User: The target is the glutaredoxin-like protein NrdH from Eubacteriales.

Target sequence: MEKVIVYTSNSCTYCTAVKNYLKQNDVEFEERNVSKPEYRKELINLGFMSVPVLKIGDEVIKGFDINAINNSLGL

Starting nanobody, numbered sequentially along the chain: QVQLVESGGGSVQAGGSLRLSCAASGSTFRIKGGGWFRQAPGKEREGVAALLGYDDLTYYADSVKGRFTVSLDNAKNTVYLQMNSLKPEDTALYYCAALLLPRSLLDVSGGKVYWGQGTQVTVSA

Backbone model:
Amino acid sequence: MEKVIVYTSNSCTYCTAVKNYLKQNDVEFEERNVSKPEYRKELINLGFMSVPVLKIGDEVIKGFDINAINNSLGL
Amino acid sequence: QVQLVESGGGSVQAGGSLRLSCAASGSTFRIKGGGWFRQAPGKEREGVAALLGYDDLTYYADSVKGRFTVSLDNAKNTVYLQMNSLKPEDTALYYCAALLLPRSLLDVSGGKVYWGQGTQVTVSA
């Protein structure tokens, strides 16, 4: 299974929705909250300034894009 | 169609200052975040400074902390980068990025990031 990373923030409704969707589909993930400077740097250097962002292997998905997530995970 | 136009680049002696501007065209969007990236020849693009669209979080690369300041002017839909105490190592092509949110949306998660074409900054020793 490809490693799944979810970039989040403290005030992020769509981040909660993404995490719930992944849990519902039994997908393990690592949460990286951008309140930590190191994860903020990662998000910026991926080219994003908002959350959620998912990194699935080498693929990066902005937002709660169900079709993109399903395609990346084979769901 | 949204376009970002960078300006304010140029050549300057070490120790000097420049102010970059990045204006978003179009009246149907609000600018909710903005940042600056740079790419020197033969190197990968790196984040320089940014204002994130959530939680009032900011980012500055360690190499520019205390020298560069990113800011937004919402009335002008413009992102600025004030660059002070410039060094030859700051020489690069500087790109702005702006998080633009349609005026009809309230949640910054619905915004999109747009990129400028780049403006050259050259710092002579």

All structures and binding outcomes here are computed predictions, with nothing measured in an assay.

The first trial is Y59→W in the binder's CDR2, where the tyrosine rests against the target's helical residues R40, K41 and I44. What happens?

Model: The variant scores below the starting design, which remains the parent. It has no reliably predicted placement on the target, so its contacts are unknown. The larger indole may not fit where the tyrosine lies.

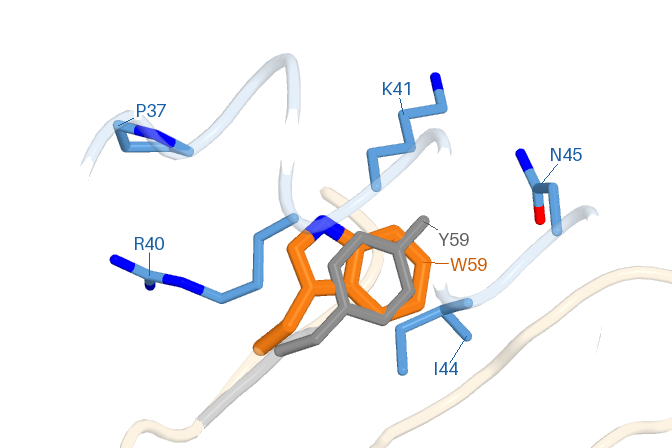
Y59→W near target R40, K41 and I44, with the old side chain gray, the new one orange and target residues blue. In every panel, a dashed line is a polar contact in that particular model; some don't hold up in repeat predictions, and the text doesn't count them.

User: What about G34→A in CDR1? This glycine only grazes the target's M49.

Model: Predicted affinity is higher, and the variant becomes the parent. Alanine also just grazes M49, so the contacts don't explain the gain. The methyl group may fill a small space or steady the binder's backbone.

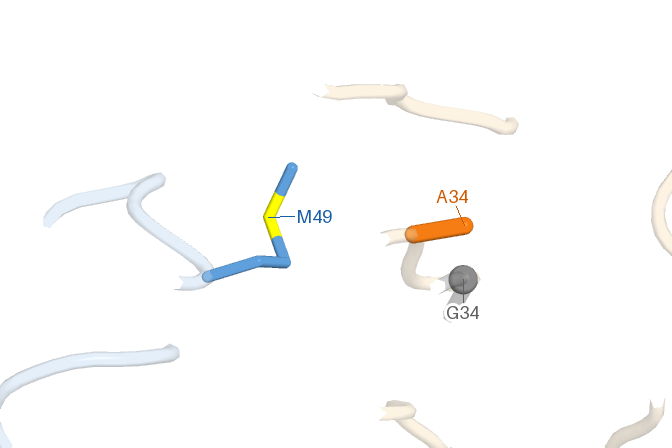
G34→A beside target M49.

User: Next is G110→N in CDR3. The glycine's backbone hydrogen-bonds to the target's K62.

Model: The predicted effect is neutral, so the parent stays. Asparagine gives up that bond and only brushes target Y14 and K62, while binder D107 comes to rest against Y14. The loss and gain may cancel.

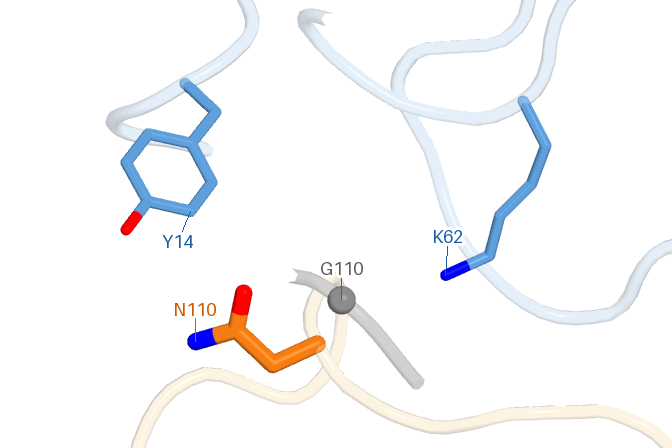
G110→N with target Y14 and K62.

User: And V113→T, also in CDR3, where the valine leans on the target's M49?

Model: It scores about level with the parent and is not kept. Threonine makes only faint contact with target M49 and K62, and binder D55 gains contact with target N10. In this parent, swapping a methyl for a hydroxyl seems to cost little.

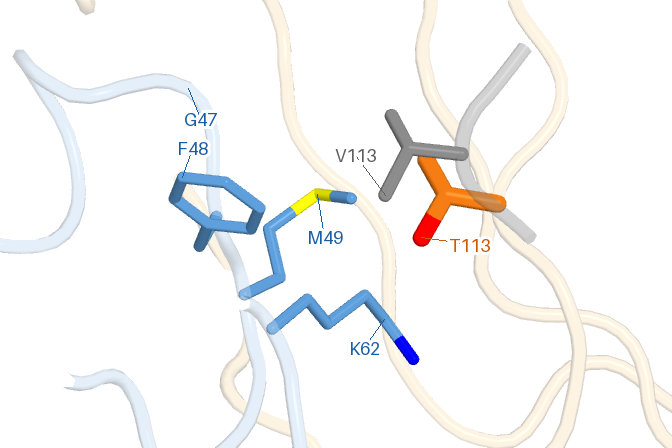
V113→T with target F48, M49 and K62.

User: What does L99→D do? This CDR3 leucine lightly touches the target's M49, S50 and K62.

Model: The variant is predicted to bind far better and becomes the parent. Aspartate hydrogen-bonds to S50 and forms a salt bridge with K62, so the likely reason is that a poorly engaged hydrophobic group gives way to a charge that suits its polar neighbors.

Other contacts shift too. Binder F37 meets target M49, binder L52 meets target V34, and binder Y54 hydrogen-bonds to the backbone of target V51. The binder's G111 loses its backbone bond to K62, and its V113 moves off M49.

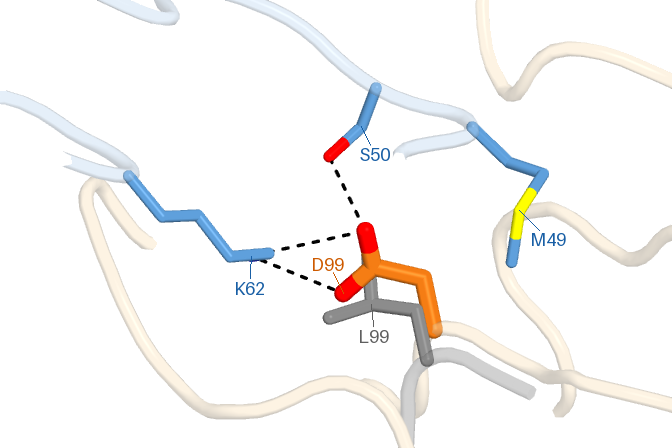
L99→D with target M49, S50 and K62.

User: In CDR2, D55 hydrogen-bonds to the target's S11 and the backbone of N10. How does D55→E fare?

Model: Predicted affinity is essentially unchanged, and D55 stays. Glutamate instead lies against target S9 and hydrogen-bonds to it. This polar loop apparently offers the longer side chain an alternative partner.

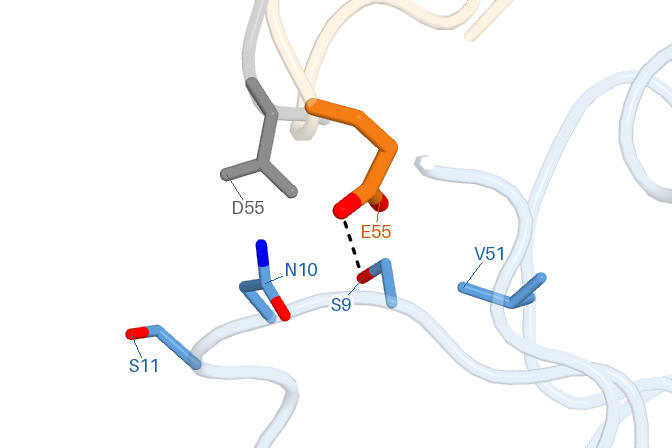
D55→E with target S9, N10 and S11.

User: Now V113→T is tried in the parent carrying D99, where the valine contacts the target's F48 and K62. What is the result?

Model: Here the mutation is expected to hurt, so valine stays. Threonine only skims target G47, F48, M49 and K62. Binder D99 gains contact with M49 and a bond to the backbone of target S50, but binder S109 leaves target Y14 and binder G110 loses its backbone bond to K62. Valine's nonpolar surface probably matters more now that it sits against F48, which would explain why the same mutation was neutral earlier.

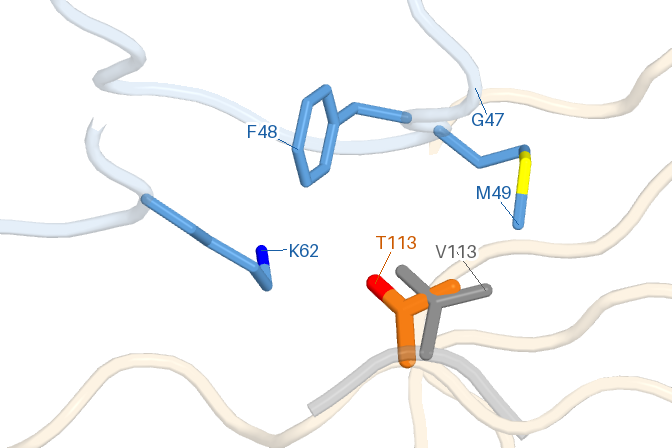
V113→T in the D99 parent, with target F48, M49 and K62.

User: What about D55→Q, replacing the aspartate that bonds to the target's N10 and S11 with an uncharged amide?

Model: It scores about the same as the parent, which is retained. Glutamine rests on target S9 without those bonds. Binder Y54 loses its hold on target S50 and V51, and binder K32 comes near the similarly charged target K62. The contacts don't explain why this costs so little, but neither aspartate's length nor its charge appears essential.

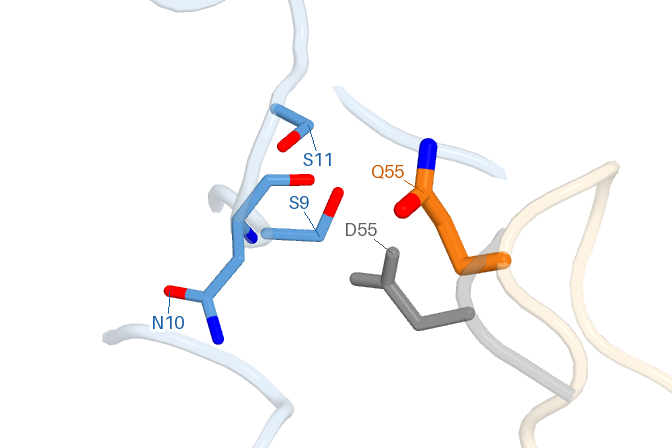
D55→Q with target S9, N10 and S11.

User: A34→G restores the original CDR1 residue. The alanine is in marginal contact with the target's M49. Does it matter?

Model: Predicted affinity is lower, so A34 is kept. Glycine touches M49 just as faintly, again leaving the contacts uninformative. Still, the preference for alanine holds both with and without D99.

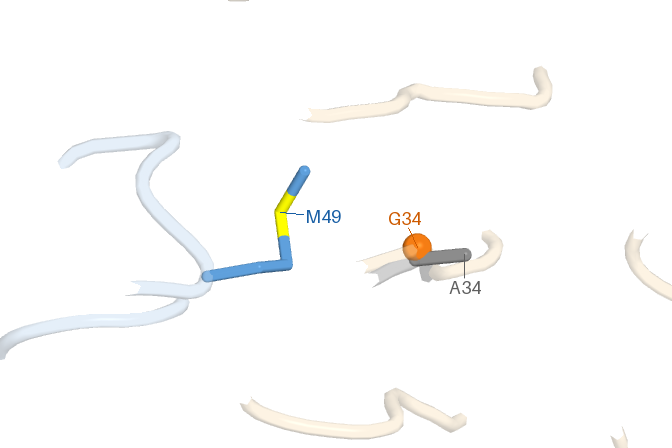
A34→G beside target M49.

User: How about L57→W in CDR2? The leucine sits against the target's V34 and R40.

Model: The predicted effect is negative, and leucine stays. Tryptophan keeps both contacts and reaches target S35. However, binder Y59 loses target R40, and binder Y54, while gaining target C12, loses S50 and its bond to the V51 backbone. The large ring may add contact at the expense of its neighbors' fit.

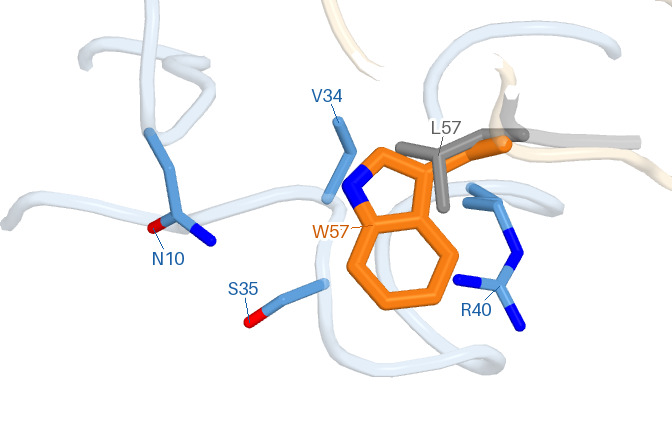
L57→W with target V34, S35 and R40.

User: The CDR3 residue S109 rests on the target's Y14. What comes of S109→Q?

Model: There is no appreciable change in predicted affinity, so the parent stands. Glutamine keeps Y14, reaches target F64 and hydrogen-bonds to its backbone. Binder K32 also meets target S50, and binder G111 bonds to target K62. The cost of ordering a longer, flexible side chain may offset these additions.

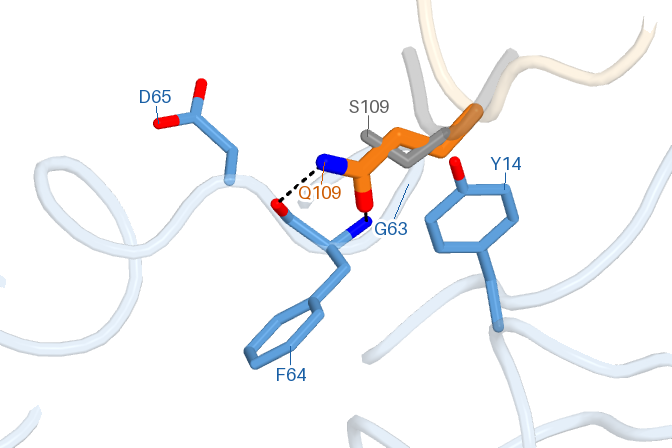
S109→Q with target Y14 and F64.

User: And G111→P, at a CDR3 glycine that just brushes the target's K62?

Model: This variant scores below the parent and is dropped. Proline's backbone accepts a hydrogen bond from K62, binder Y54 meets target S9, and binder D99 bonds to the backbone of target S50. But binder G110 loses its bond to K62, and binder S109 leaves target Y14. The rigid ring probably pushes the loop toward a less favorable shape.

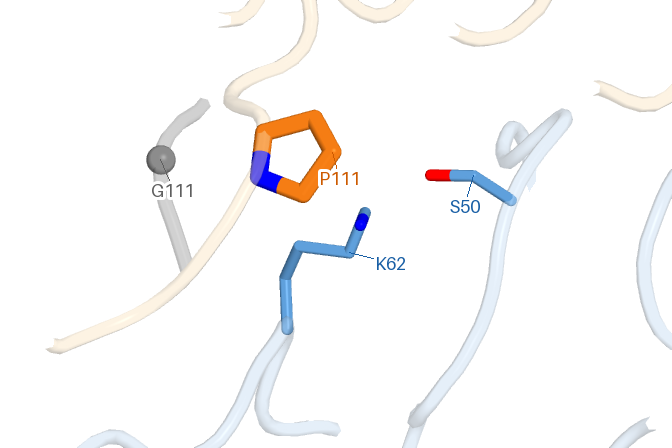
G111→P with target S50 and K62, the old binder laid onto the new pose.

User: What is predicted for G35→E? This CDR1 glycine makes slight contact with the target's M49.

Model: The variant is predicted to bind far worse, with no dependable bound arrangement, and the parent is unchanged. A plausible reason is that glutamate forces both bulk and charge into a tight, nonpolar spot beside M49.

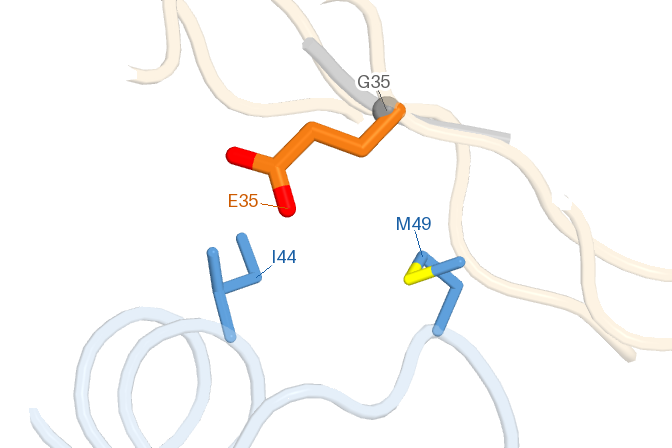
G35→E near target I44 and M49.

User: Nearby in CDR1, G33 also grazes the target's M49. What about G33→Y?

Model: It is expected to hurt, so glycine stays. Tyrosine lies against target S50, binder Y54 gains target S9, and binder G111 bonds to target K62. Meanwhile, binder L52 loses target V34, and binder D55 loses its bond to the backbone of target N10. Making room for the ring may disturb CDR2.

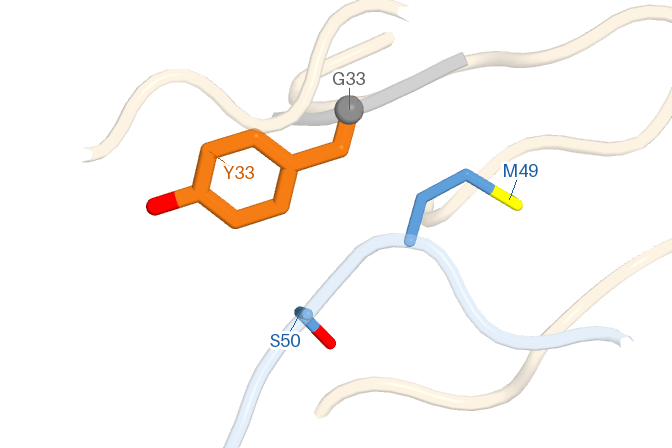
G33→Y with target M49 and S50.

User: Next comes D99→Q in CDR3. The aspartate has a hydrogen bond to the target's S50 and a salt bridge with K62.

Model: Predicted affinity is far lower, and D99 is retained. Glutamine still bonds to S50, contacts target M49 and bonds to the backbone of both, but it cannot form the salt bridge. Binder G110 and V113 also lose K62, and binder S109 trades target Y14 for a backbone bond to K62. Binder Y54 gains target S11 and C12. Since both leucine and glutamine score far below aspartate, the negative charge is probably what counts, though its short length may contribute.

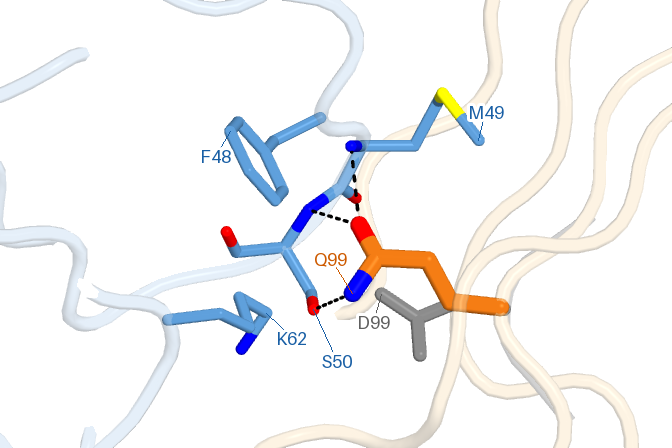
D99→Q with target M49, S50 and K62.

User: How does G35→D do, at the CDR1 glycine that lightly touches the target's M49?

Model: The predicted effect is strongly negative, so G35 remains. As with glutamate, the binder cannot be placed with confidence. Shortening the acid is no remedy, which fits a cramped, nonpolar site, although these variants cannot separate the effect of size from that of charge.

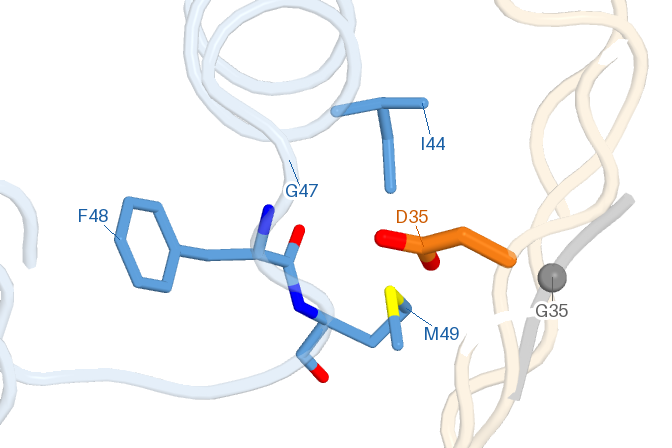
G35→D near target I44 and M49, with the variant laid onto the parent's pose.

User: In CDR2, L52 nestles against the target's V34, R40 and I44. What does L52→F do?

Model: The variant scores below the parent and is set aside. Phenylalanine keeps R40 and I44 and reaches target L43 and M49, but loses V34. The broad, flat ring may fit this surface less well than branched leucine, despite touching more of it.

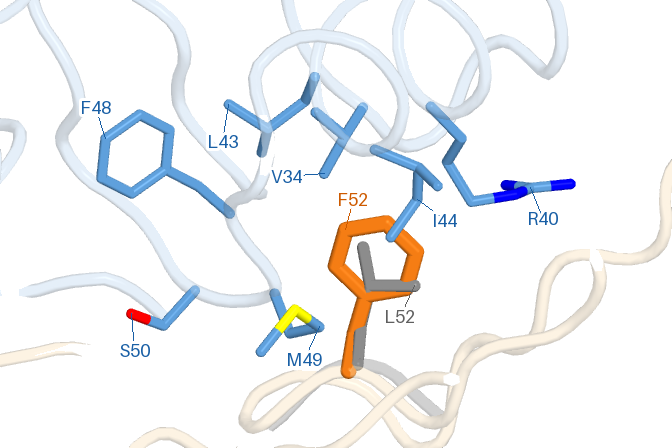
L52→F with target V34, R40, L43, I44 and M49.

User: What about Y54→T in CDR2? The tyrosine lies on the target's S50 and V51 and hydrogen-bonds to the V51 backbone.

Model: The mutation is expected to help, and this variant becomes the parent. Threonine gives up S50 and the backbone bond but still contacts V51, and it now sits against target S9 and hydrogen-bonds to it. Binder D55 settles against target S11, while binder L52 loses target V34. A compact side chain with both a methyl and a hydroxyl probably suits the space between nonpolar V51 and polar S9.

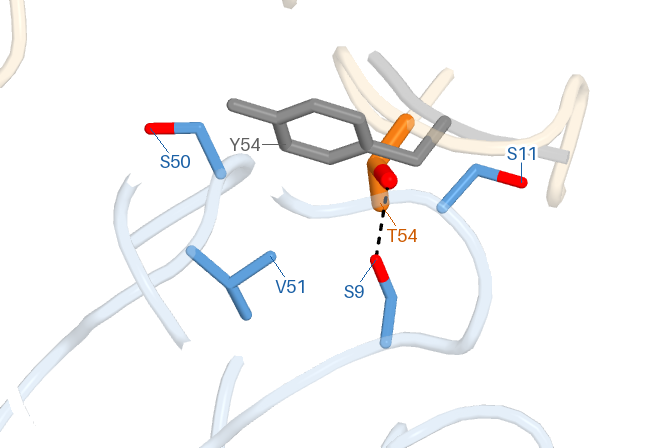
Y54→T with target S9, S50 and V51.

User: Which design is best overall?

Model: The one carrying G34→A, L99→D and Y54→T. It is predicted to bind far better than the starting nanobody, with a confidently modelled interface.

Its sequence: QVQLVESGGGSVQAGGSLRLSCAASGSTFRIKGAGWFRQAPGKEREGVAALLGTDDLTYYADSVKGRFTVSLDNAKNTVYLQMNSLKPEDTALYYCAADLLPRSLLDVSGGKVYWGQGTQVTVSA

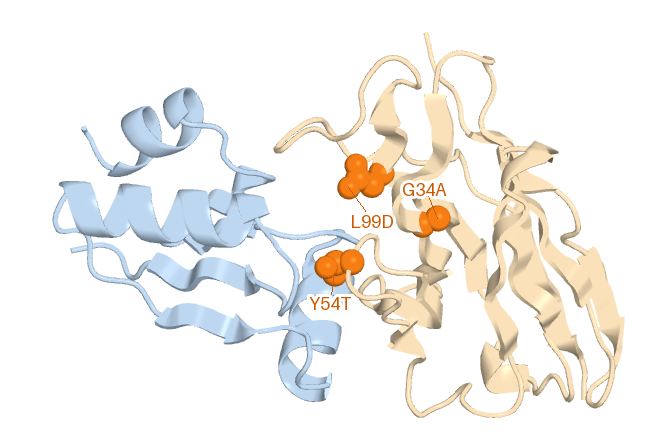
The whole final complex, with the target pale blue, the binder pale orange and the side chains that differ from the start as orange spheres.

User: What does this target want from a binder?

Model: The predictions favor a short acid at binder position 99, pairing with target K62 and S50. This is the strongest preference gained here. Around it, binder V113 supplies nonpolar contact with target F48, the G110 backbone bonds to K62, and S109 meets target Y14 and F64.

On the target's helix, R40, K41 and I44 are covered by binder L52, L57 and Y59, each favored over the larger aromatic tried in its place. Binder F37, A50 and W115 add nonpolar contact around target I44, G47 and M49, and the backbones of binder G47, G53 and T58 bond to target N45, M49 and R40, respectively. These supporting positions were not varied.

At the target's S9 to S11 loop, the predictions favor a compact threonine at binder position 54 and accept aspartate, glutamate or glutamine at 55. Near target M49, they favor small binder residues: glycine at 33 and 35, and alanine at 34.

Above all, they argue against acids at binder position 35 and against losing the acid at 99. They also disfavor proline at 111, threonine at 113 once D99 is present, and bulky rings at 33, 52, 57 or 59 in place of the smaller residues that already fit.